# Substitutions in a minibinder against Helicobacter pylori RuvA

The target is the Holliday junction branch migration protein RuvA from Helicobacter pylori.

Target sequence: MIVGLIGVVEKISALEAHIEVQGVVYGVQVSMRTVALLQVGQKARLKILQVIKEDAHLLYGFLEEGEKILFERLLKINGVGGRIALAILSSFSPNEFENIIATKEVKRLQQVPGIGKKLADKIMVDLIGFFIQDENRPARN

Starting binder sequence: EEEAAREVFELAREYGDEFLEFLRELFKGDDDGDDDDDFSPNYRSYYRFFRIFLAVVAKQIRRALQ

All structures and binding effects described here are computational predictions, not measurements.

## G33Q and S45A

With G33Q and S45A, the binder likely ranks above the starting design, which has no reliable modelled pose. Ala45 in binder helix 2 rests against target Gln111 and Pro113, while Gln33 in helix 1 makes no lasting contact. Both substitutions favor helix formation and may steady the fold, but their contributions cannot be separated. This variant becomes the baseline.

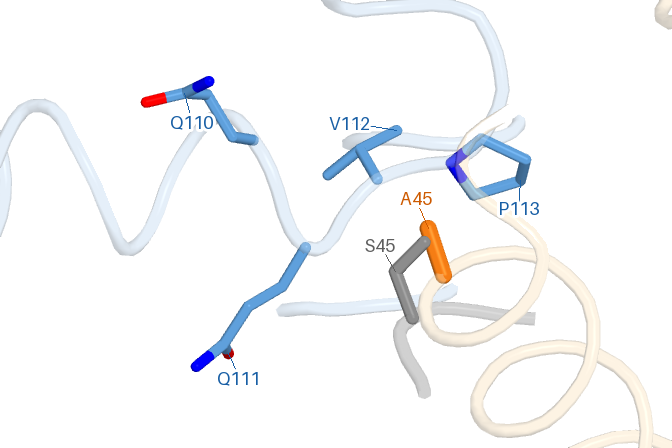
S45A beside target Gln111 and Pro113, with the old side chain gray, the new one orange and target residues blue. Dashes in these pictures mark polar contacts in a single prediction; the discussion ignores those that don't recur across predictions.

## Y46F and F53I

Introducing Y46F and F53I sharply decreases predicted affinity. In the baseline, helix 2 residues Tyr46 and Phe53 lie against target Pro113 and Ala14, respectively; the variant has no dependable pose. Losing the tyrosine hydroxyl or trading a flat ring for a branched side chain could be responsible. Neither substitution is kept.

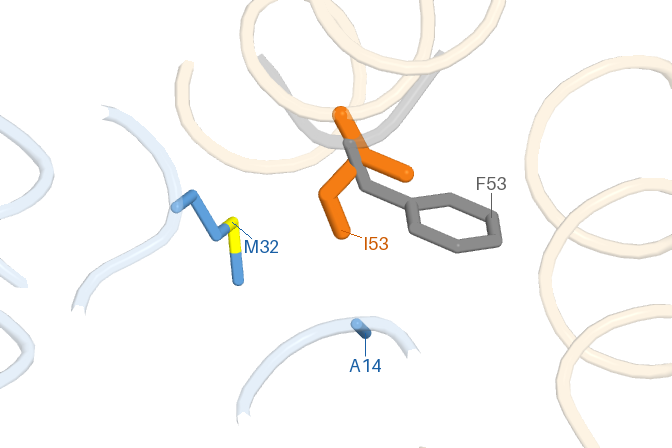
F53I with target Ala14 and Met32.

## Y15S

Y15S: a better predicted binder. Tyr15 in helix 1 contacts target Ile12 and Ser13, whereas serine retains only Ser13. Since less contact gives a better result, the large ring may hinder the helix from settling against this strand and loop. Ser15 joins the baseline.

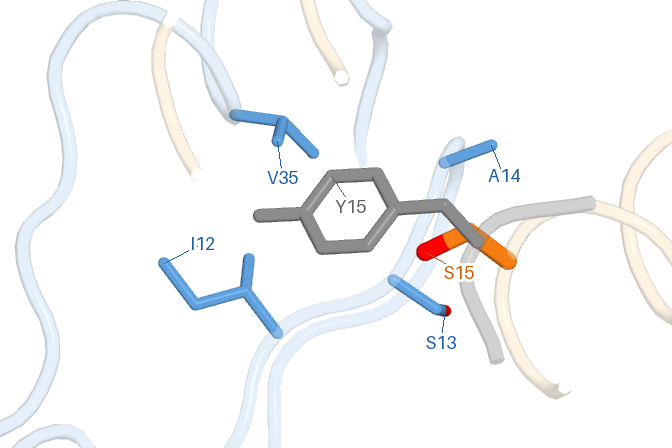
Y15S near target Ile12, Ser13 and Ala14.

## D34W, R48F and F49L

With D34W, R48F and F49L, the binder likely ranks far below the baseline, and its placement becomes uncertain. Binder loop residue Asp34 originally forms a salt bridge with target Lys118, which tryptophan cannot supply. In helix 2, Arg48 leans on target Gln111, and Phe49 spans Met32, Ala87, Ser90 and Pro113. Any of the three substitutions could contribute, and all are dropped.

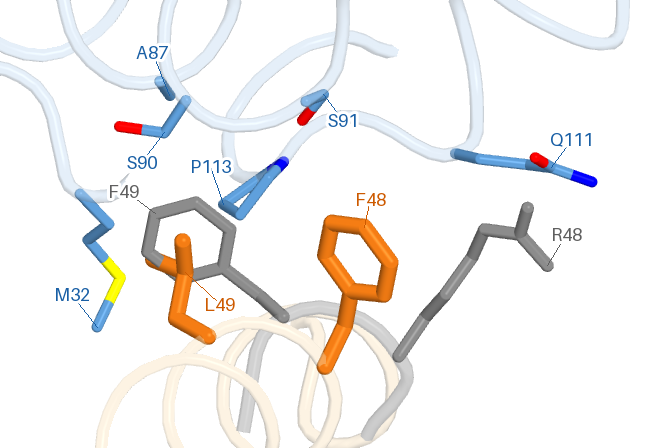
F49L and R48F among target Met32, Ala87, Ser90, Gln111 and Pro113.

## G29E

Introducing G29E leaves predicted affinity essentially unchanged. Gly29 in helix 1 has no persistent contact, while glutamate forms a salt bridge with target Arg83. Binder Asp31 also gains contacts with target Gly114, Gly116 and Lys118, but binder Gln60 loses hydrogen bonds to the backbone of target Val35 and Leu38. These changes may cancel. The baseline stands.

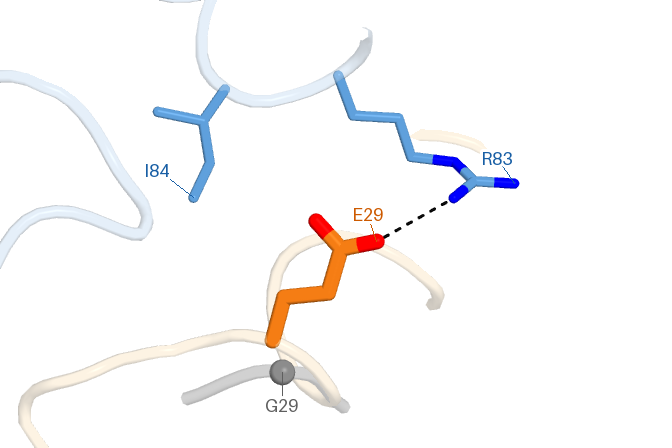
G29E beside target Arg83 and Ile84.

## L26Y, F49A and I52M

L26Y, F49A and I52M: a much worse predicted binder, without a reliable pose. In the baseline, Leu26 in helix 1 sits against target Arg83, Ile84 and Pro113, and Ile52 in helix 2 meets Met32. Tyrosine may crowd the first site, while alanine removes the broadly contacting Phe49 ring. The individual effects are unresolved, and the variant is discarded.

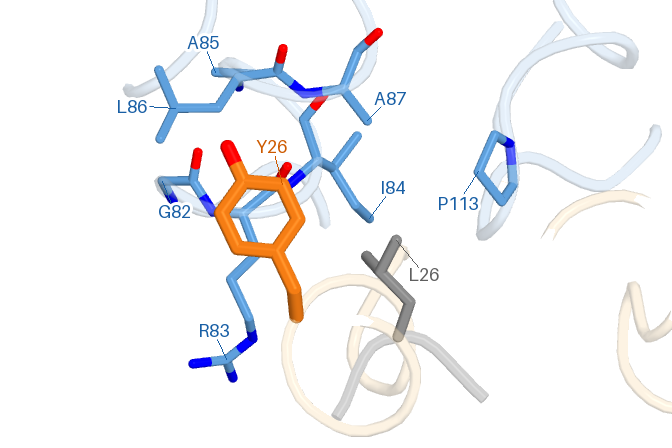
L26Y laid onto the baseline pose, near target Arg83, Ile84 and Pro113.

## V56A

With V56A, the binder likely ranks below the baseline. Val56 in helix 2 fits against Met32, Val35 and Ala36 on a target helix; alanine only grazes Met32 and Ala36. Binder Phe53 gains contact with Met32, but this apparently cannot replace valine's coverage of the hydrophobic patch. Val56 stays.

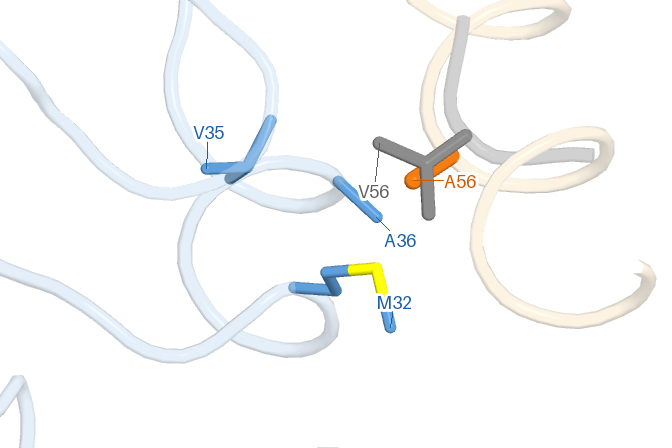
V56A facing target Met32, Val35 and Ala36.

## F49L

Introducing F49L alone greatly decreases predicted affinity and leaves no trustworthy pose. Leucine remains hydrophobic but lacks phenylalanine's broad, flat surface. This baseline seems to depend on the ring reaching across target Met32, Ala87, Ser90 and Pro113, so Phe49 is retained.

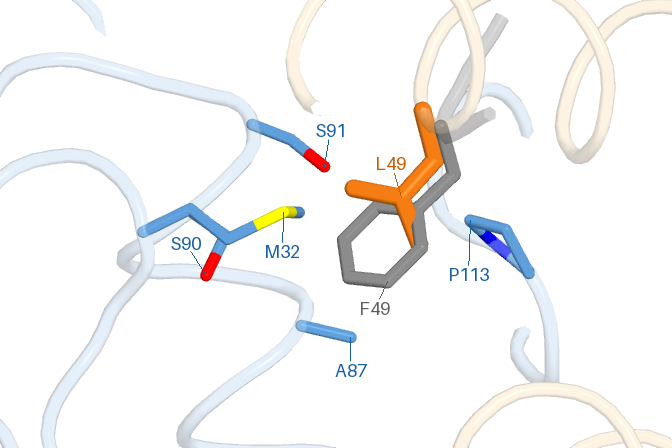
F49L among target Met32, Ala87, Ser90 and Pro113.

## D30Q and F49L

D30Q and F49L: a far weaker predicted binder, again with uncertain placement. Asp30 in helix 1 originally lies against target Gly114, and glutamine removes its charge. F49L alone already produces a large loss on this baseline, so the result shows only that D30Q does not rescue it. Neither is adopted.

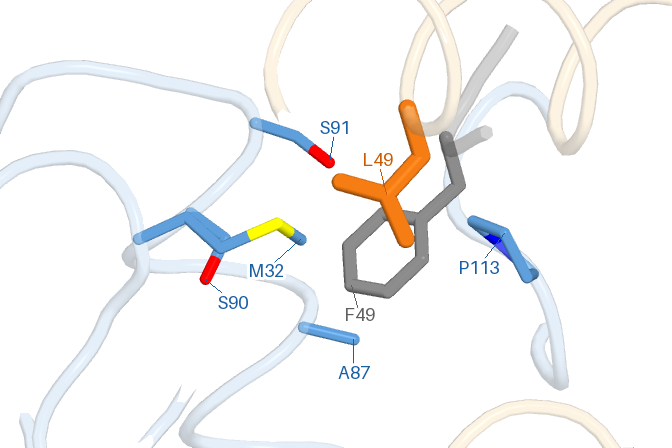
F49L with target Met32, Ala87, Ser90, Ser91 and Pro113.

## L11F

With L11F, the binder likely ranks above the baseline. Leu11 in helix 1 only brushes target Ile12, whereas phenylalanine covers both Ile12 and Ser13. Binder Ser15 shifts from target Ser13 to Ala14, hydrogen bonding to its backbone, and binder Ile52 reaches target Ser91. The larger ring plausibly closes a gap at this edge of the interface. Phe11 is carried forward.

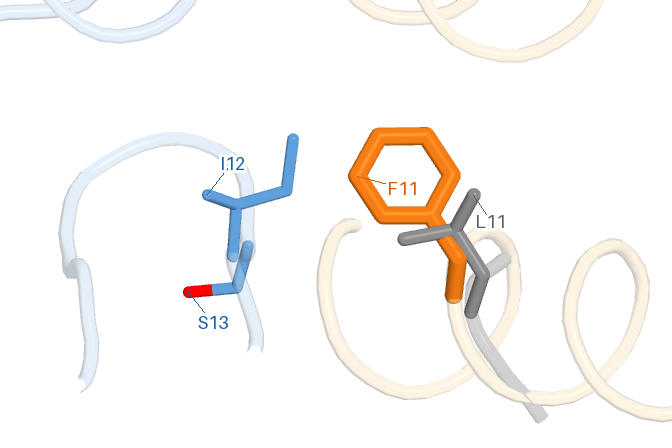
L11F beside target Ile12 and Ser13.

## G29E, D32E and Y46H

Introducing G29E, D32E and Y46H decreases predicted affinity. Glu29 again pairs with target Arg83, and binder position 32, in helix 1, has no stable contact with either acidic residue. His46 only skims target Pro113, which binder Leu23 now touches. Losing tyrosine's fuller contact with the proline is a plausible cause, though not isolated here. The baseline is unchanged.

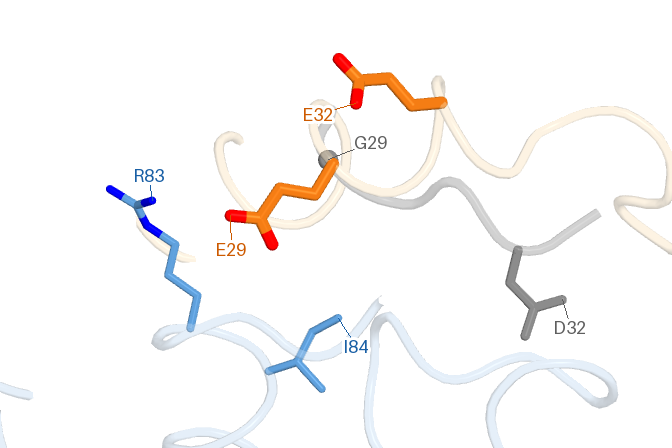
D32E and G29E, with the old binder laid onto the new pose and target Arg83 and Ile84 drawn.

## A58G

A58G: no appreciable change in predicted binding. Neither residue at this helix 2 position makes sustained contact with the target. Glycine generally destabilizes helices, but no clear cost appears here. Ala58 remains.

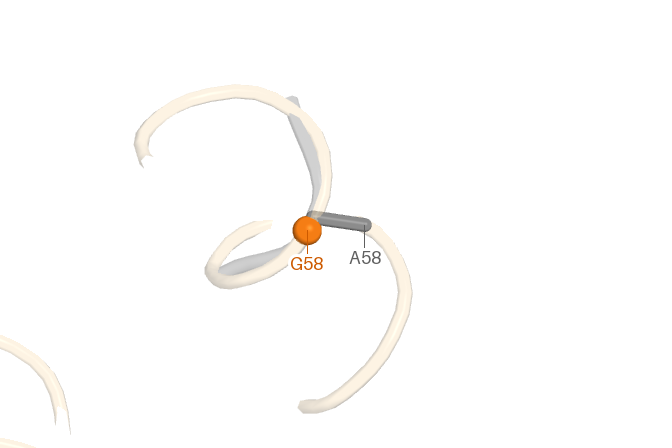
A58G, with no target residue close enough to be drawn.

## D30Q

With D30Q, the binder likely ranks alongside the baseline. Asp30 now makes only glancing contact with target Gly114, and the longer glutamine sits more fully against it. Binder Tyr46 gains a hydrogen bond to the Gly114 backbone, while binder Ile52 loses target Ser91. The exchange brings no clear benefit and is not retained.

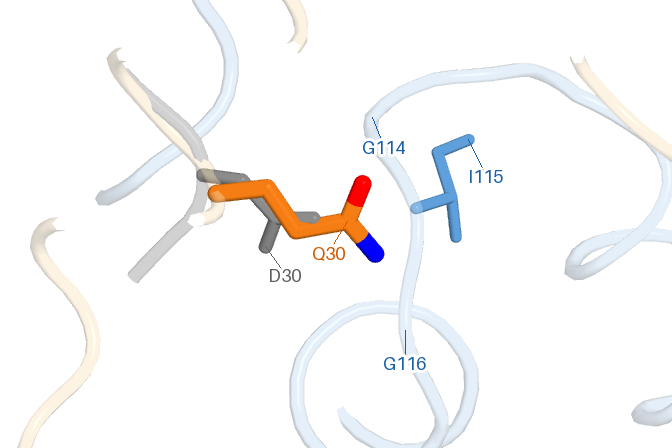
D30Q beside target Gly114, Ile115 and Gly116.

## S15Q

Introducing S15Q decreases predicted affinity. Ser15 nestles against target Ala14 and hydrogen bonds to its backbone. Glutamine keeps that bond, adds one to the Ile12 backbone and leans on Ser13 instead. Binder Phe19 gains contact with Ala14, but Phe11 loses Ile12 and Ser13, and Glu18 loses its bond to the Ala14 backbone. As with tyrosine, a larger residue here seems to interfere with the surrounding fit. Ser15 stays.

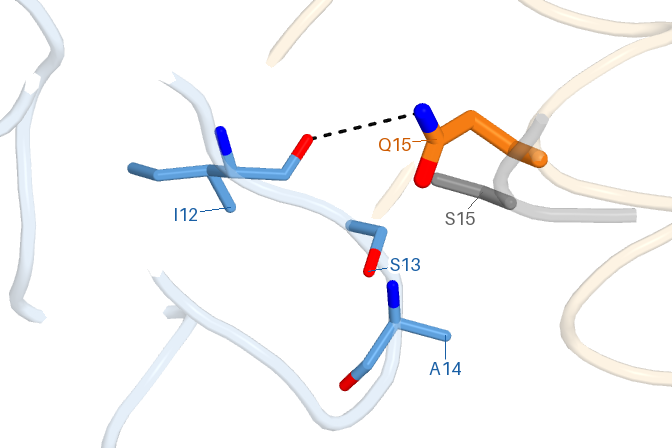
S15Q near target Ile12, Ser13 and Ala14.

## Y46H and F49L

Y46H and F49L: a much poorer predicted binder, with no convincing pose. Both original helix 2 rings contact target Pro113, and Phe49 also reaches Met32, Ala87 and Ser90. Shrinking them together may leave too little support around the proline, although the loss cannot be divided between them. Both are rejected.

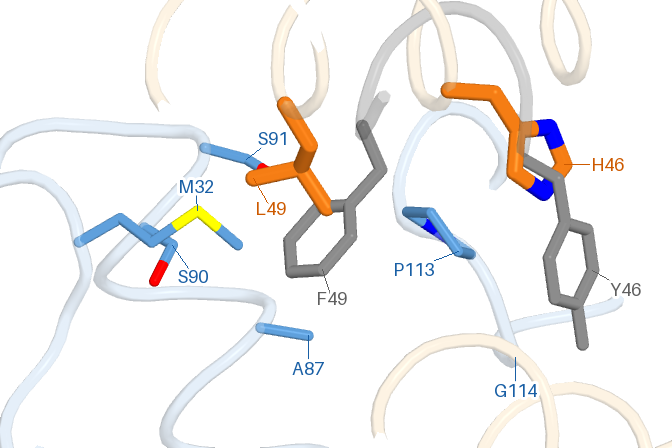
F49L and Y46H near target Met32, Ala87, Ser90, Pro113 and Gly114.

## G29E, D30Q and A64I

With G29E, D30Q and A64I, the binder likely ranks above the baseline. Glu29 adds the salt bridge to target Arg83. Gln30 turns a marginal contact with target Gly114 into closer packing and a hydrogen bond to its backbone, and binder Gln33 reaches target Leu119. Position 64, in helix 2, has no steady contact before or after.

G29E and D30Q each make little difference in their separate variants, so they may cooperate, or Ile64 may help indirectly. All three enter the baseline.

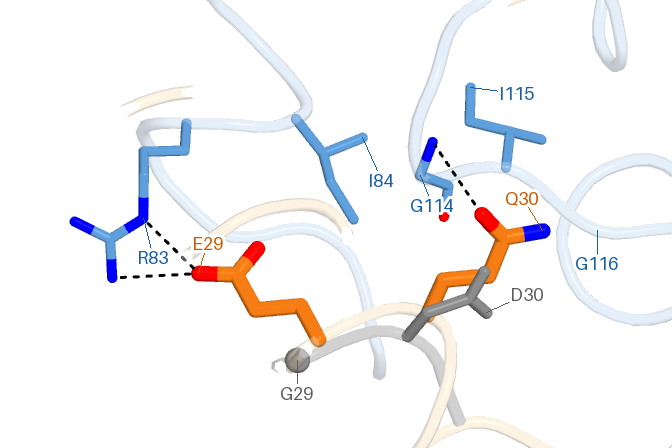
D30Q and G29E beside target Arg83, Ile84 and Gly114.

## Y46H

Introducing Y46H alone decreases predicted affinity. Histidine still contacts target Pro113, but binder Gln30 and Gln33 lose hydrogen bonds to the target Gly114 backbone, and Gln33 leaves Leu119. New packing of binder Phe22 against target Ala87 and Glu29 against Arg83 does not compensate. Tyrosine may help position helix 1 against this target loop, and it is kept.

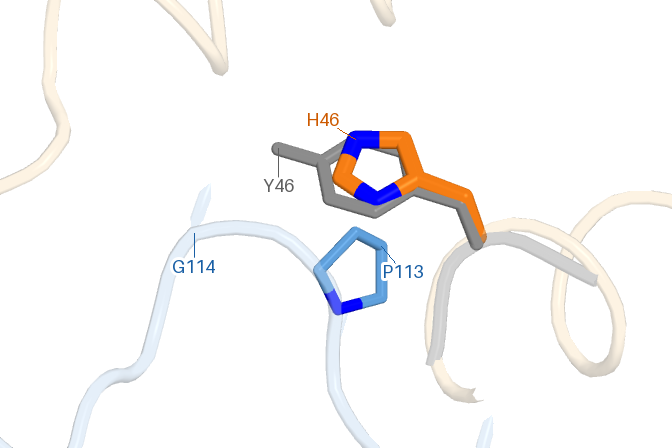
Y46H beside target Pro113 and Gly114.

## A5L and Y46H

A5L and Y46H: a worse predicted binder. Position 5 in helix 1 makes no lasting contact as alanine or leucine. His46 stays on target Pro113, and the gains and losses seen with Y46H alone recur, with binder Leu23 also touching Pro113. Histidine probably accounts for the decline, and neither substitution is adopted.

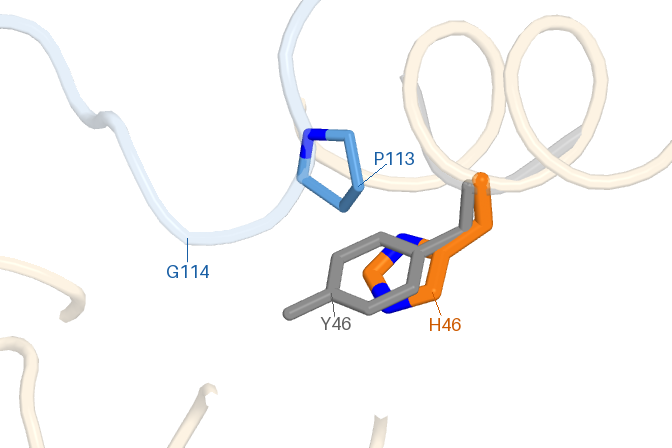
Y46H with target Pro113 and Gly114.

## F49L

With F49L, the binder likely ranks alongside the current baseline, in contrast to the earlier large loss. Leucine keeps target Met32 and Pro113 but gives up Ala87 and Ser90, while binder Phe22 and Leu26 pick up Ala87. These neighbors, together with the substitutions adopted since, may reduce dependence on the ring. With no gain, Phe49 remains.

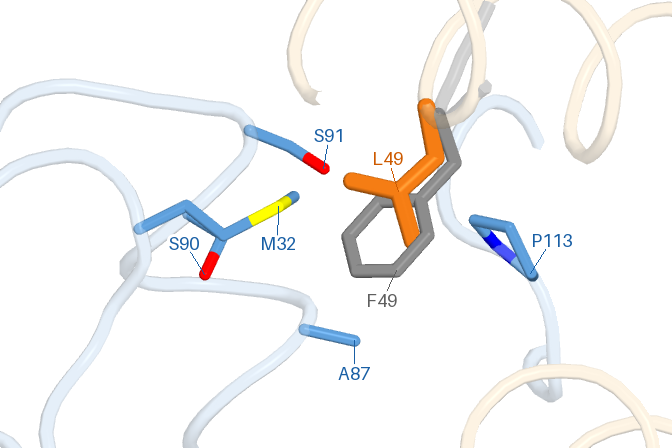
F49L surrounded by target Met32, Ala87, Ser90 and Pro113.

## The resulting design

The best design carries L11F, Y15S, G29E, D30Q, G33Q, S45A and A64I. It is predicted to bind far better than the start, with a confidently modelled interface.

Final binder sequence: EEEAAREVFEFARESGDEFLEFLRELFKEQDDQDDDDDFSPNYRAYYRFFRIFLAVVAKQIRRILQ

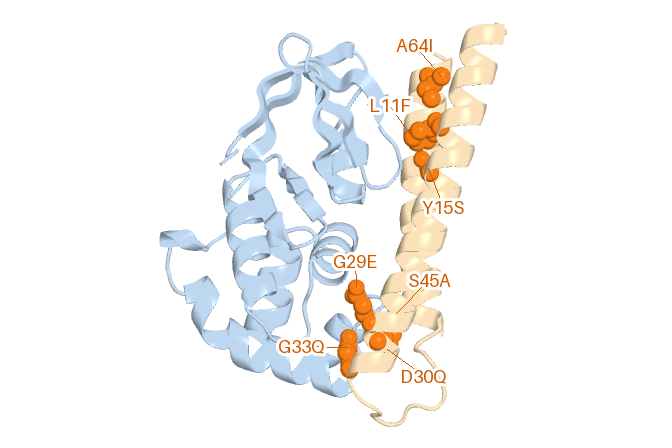
The final complex, with the target pale blue, the binder pale orange and side chains that differ from the start as orange spheres.

## What RuvA wants from a binder

The predictions favor a hydrophobic center. Binder Leu26, Ala45, Tyr46 and Phe49 gather around target Pro113, while Phe19, Phe49, Ile52, Phe53 and Val56 cover target Met32. Tyrosine is preferred to histidine at position 46, and valine to alanine at 56. Phenylalanine is the safer choice at 49, since leucine is tolerated only in the final background.

Along target Ile12 to Ala14, the predictions favor an aromatic ring at binder position 11 and a small serine at 15, where tyrosine and glutamine both fare worse.

Polar contacts line the edges. Binder Glu25 and Glu29 pair with target Arg83, and Glu14 with target Lys11. Binder Gln30 and Gln33 hydrogen bond to the target Gly114 backbone, while binder Lys59, Gln60 and Arg63 bond to the backbone at target Val35, Ala36 and Leu38. These contacts belong to the favored design, but their individual value is unproven. The predictions argue against shrinking the central hydrophobic side chains, or adding a salt bridge or hydrogen bond at the expense of neighboring contacts.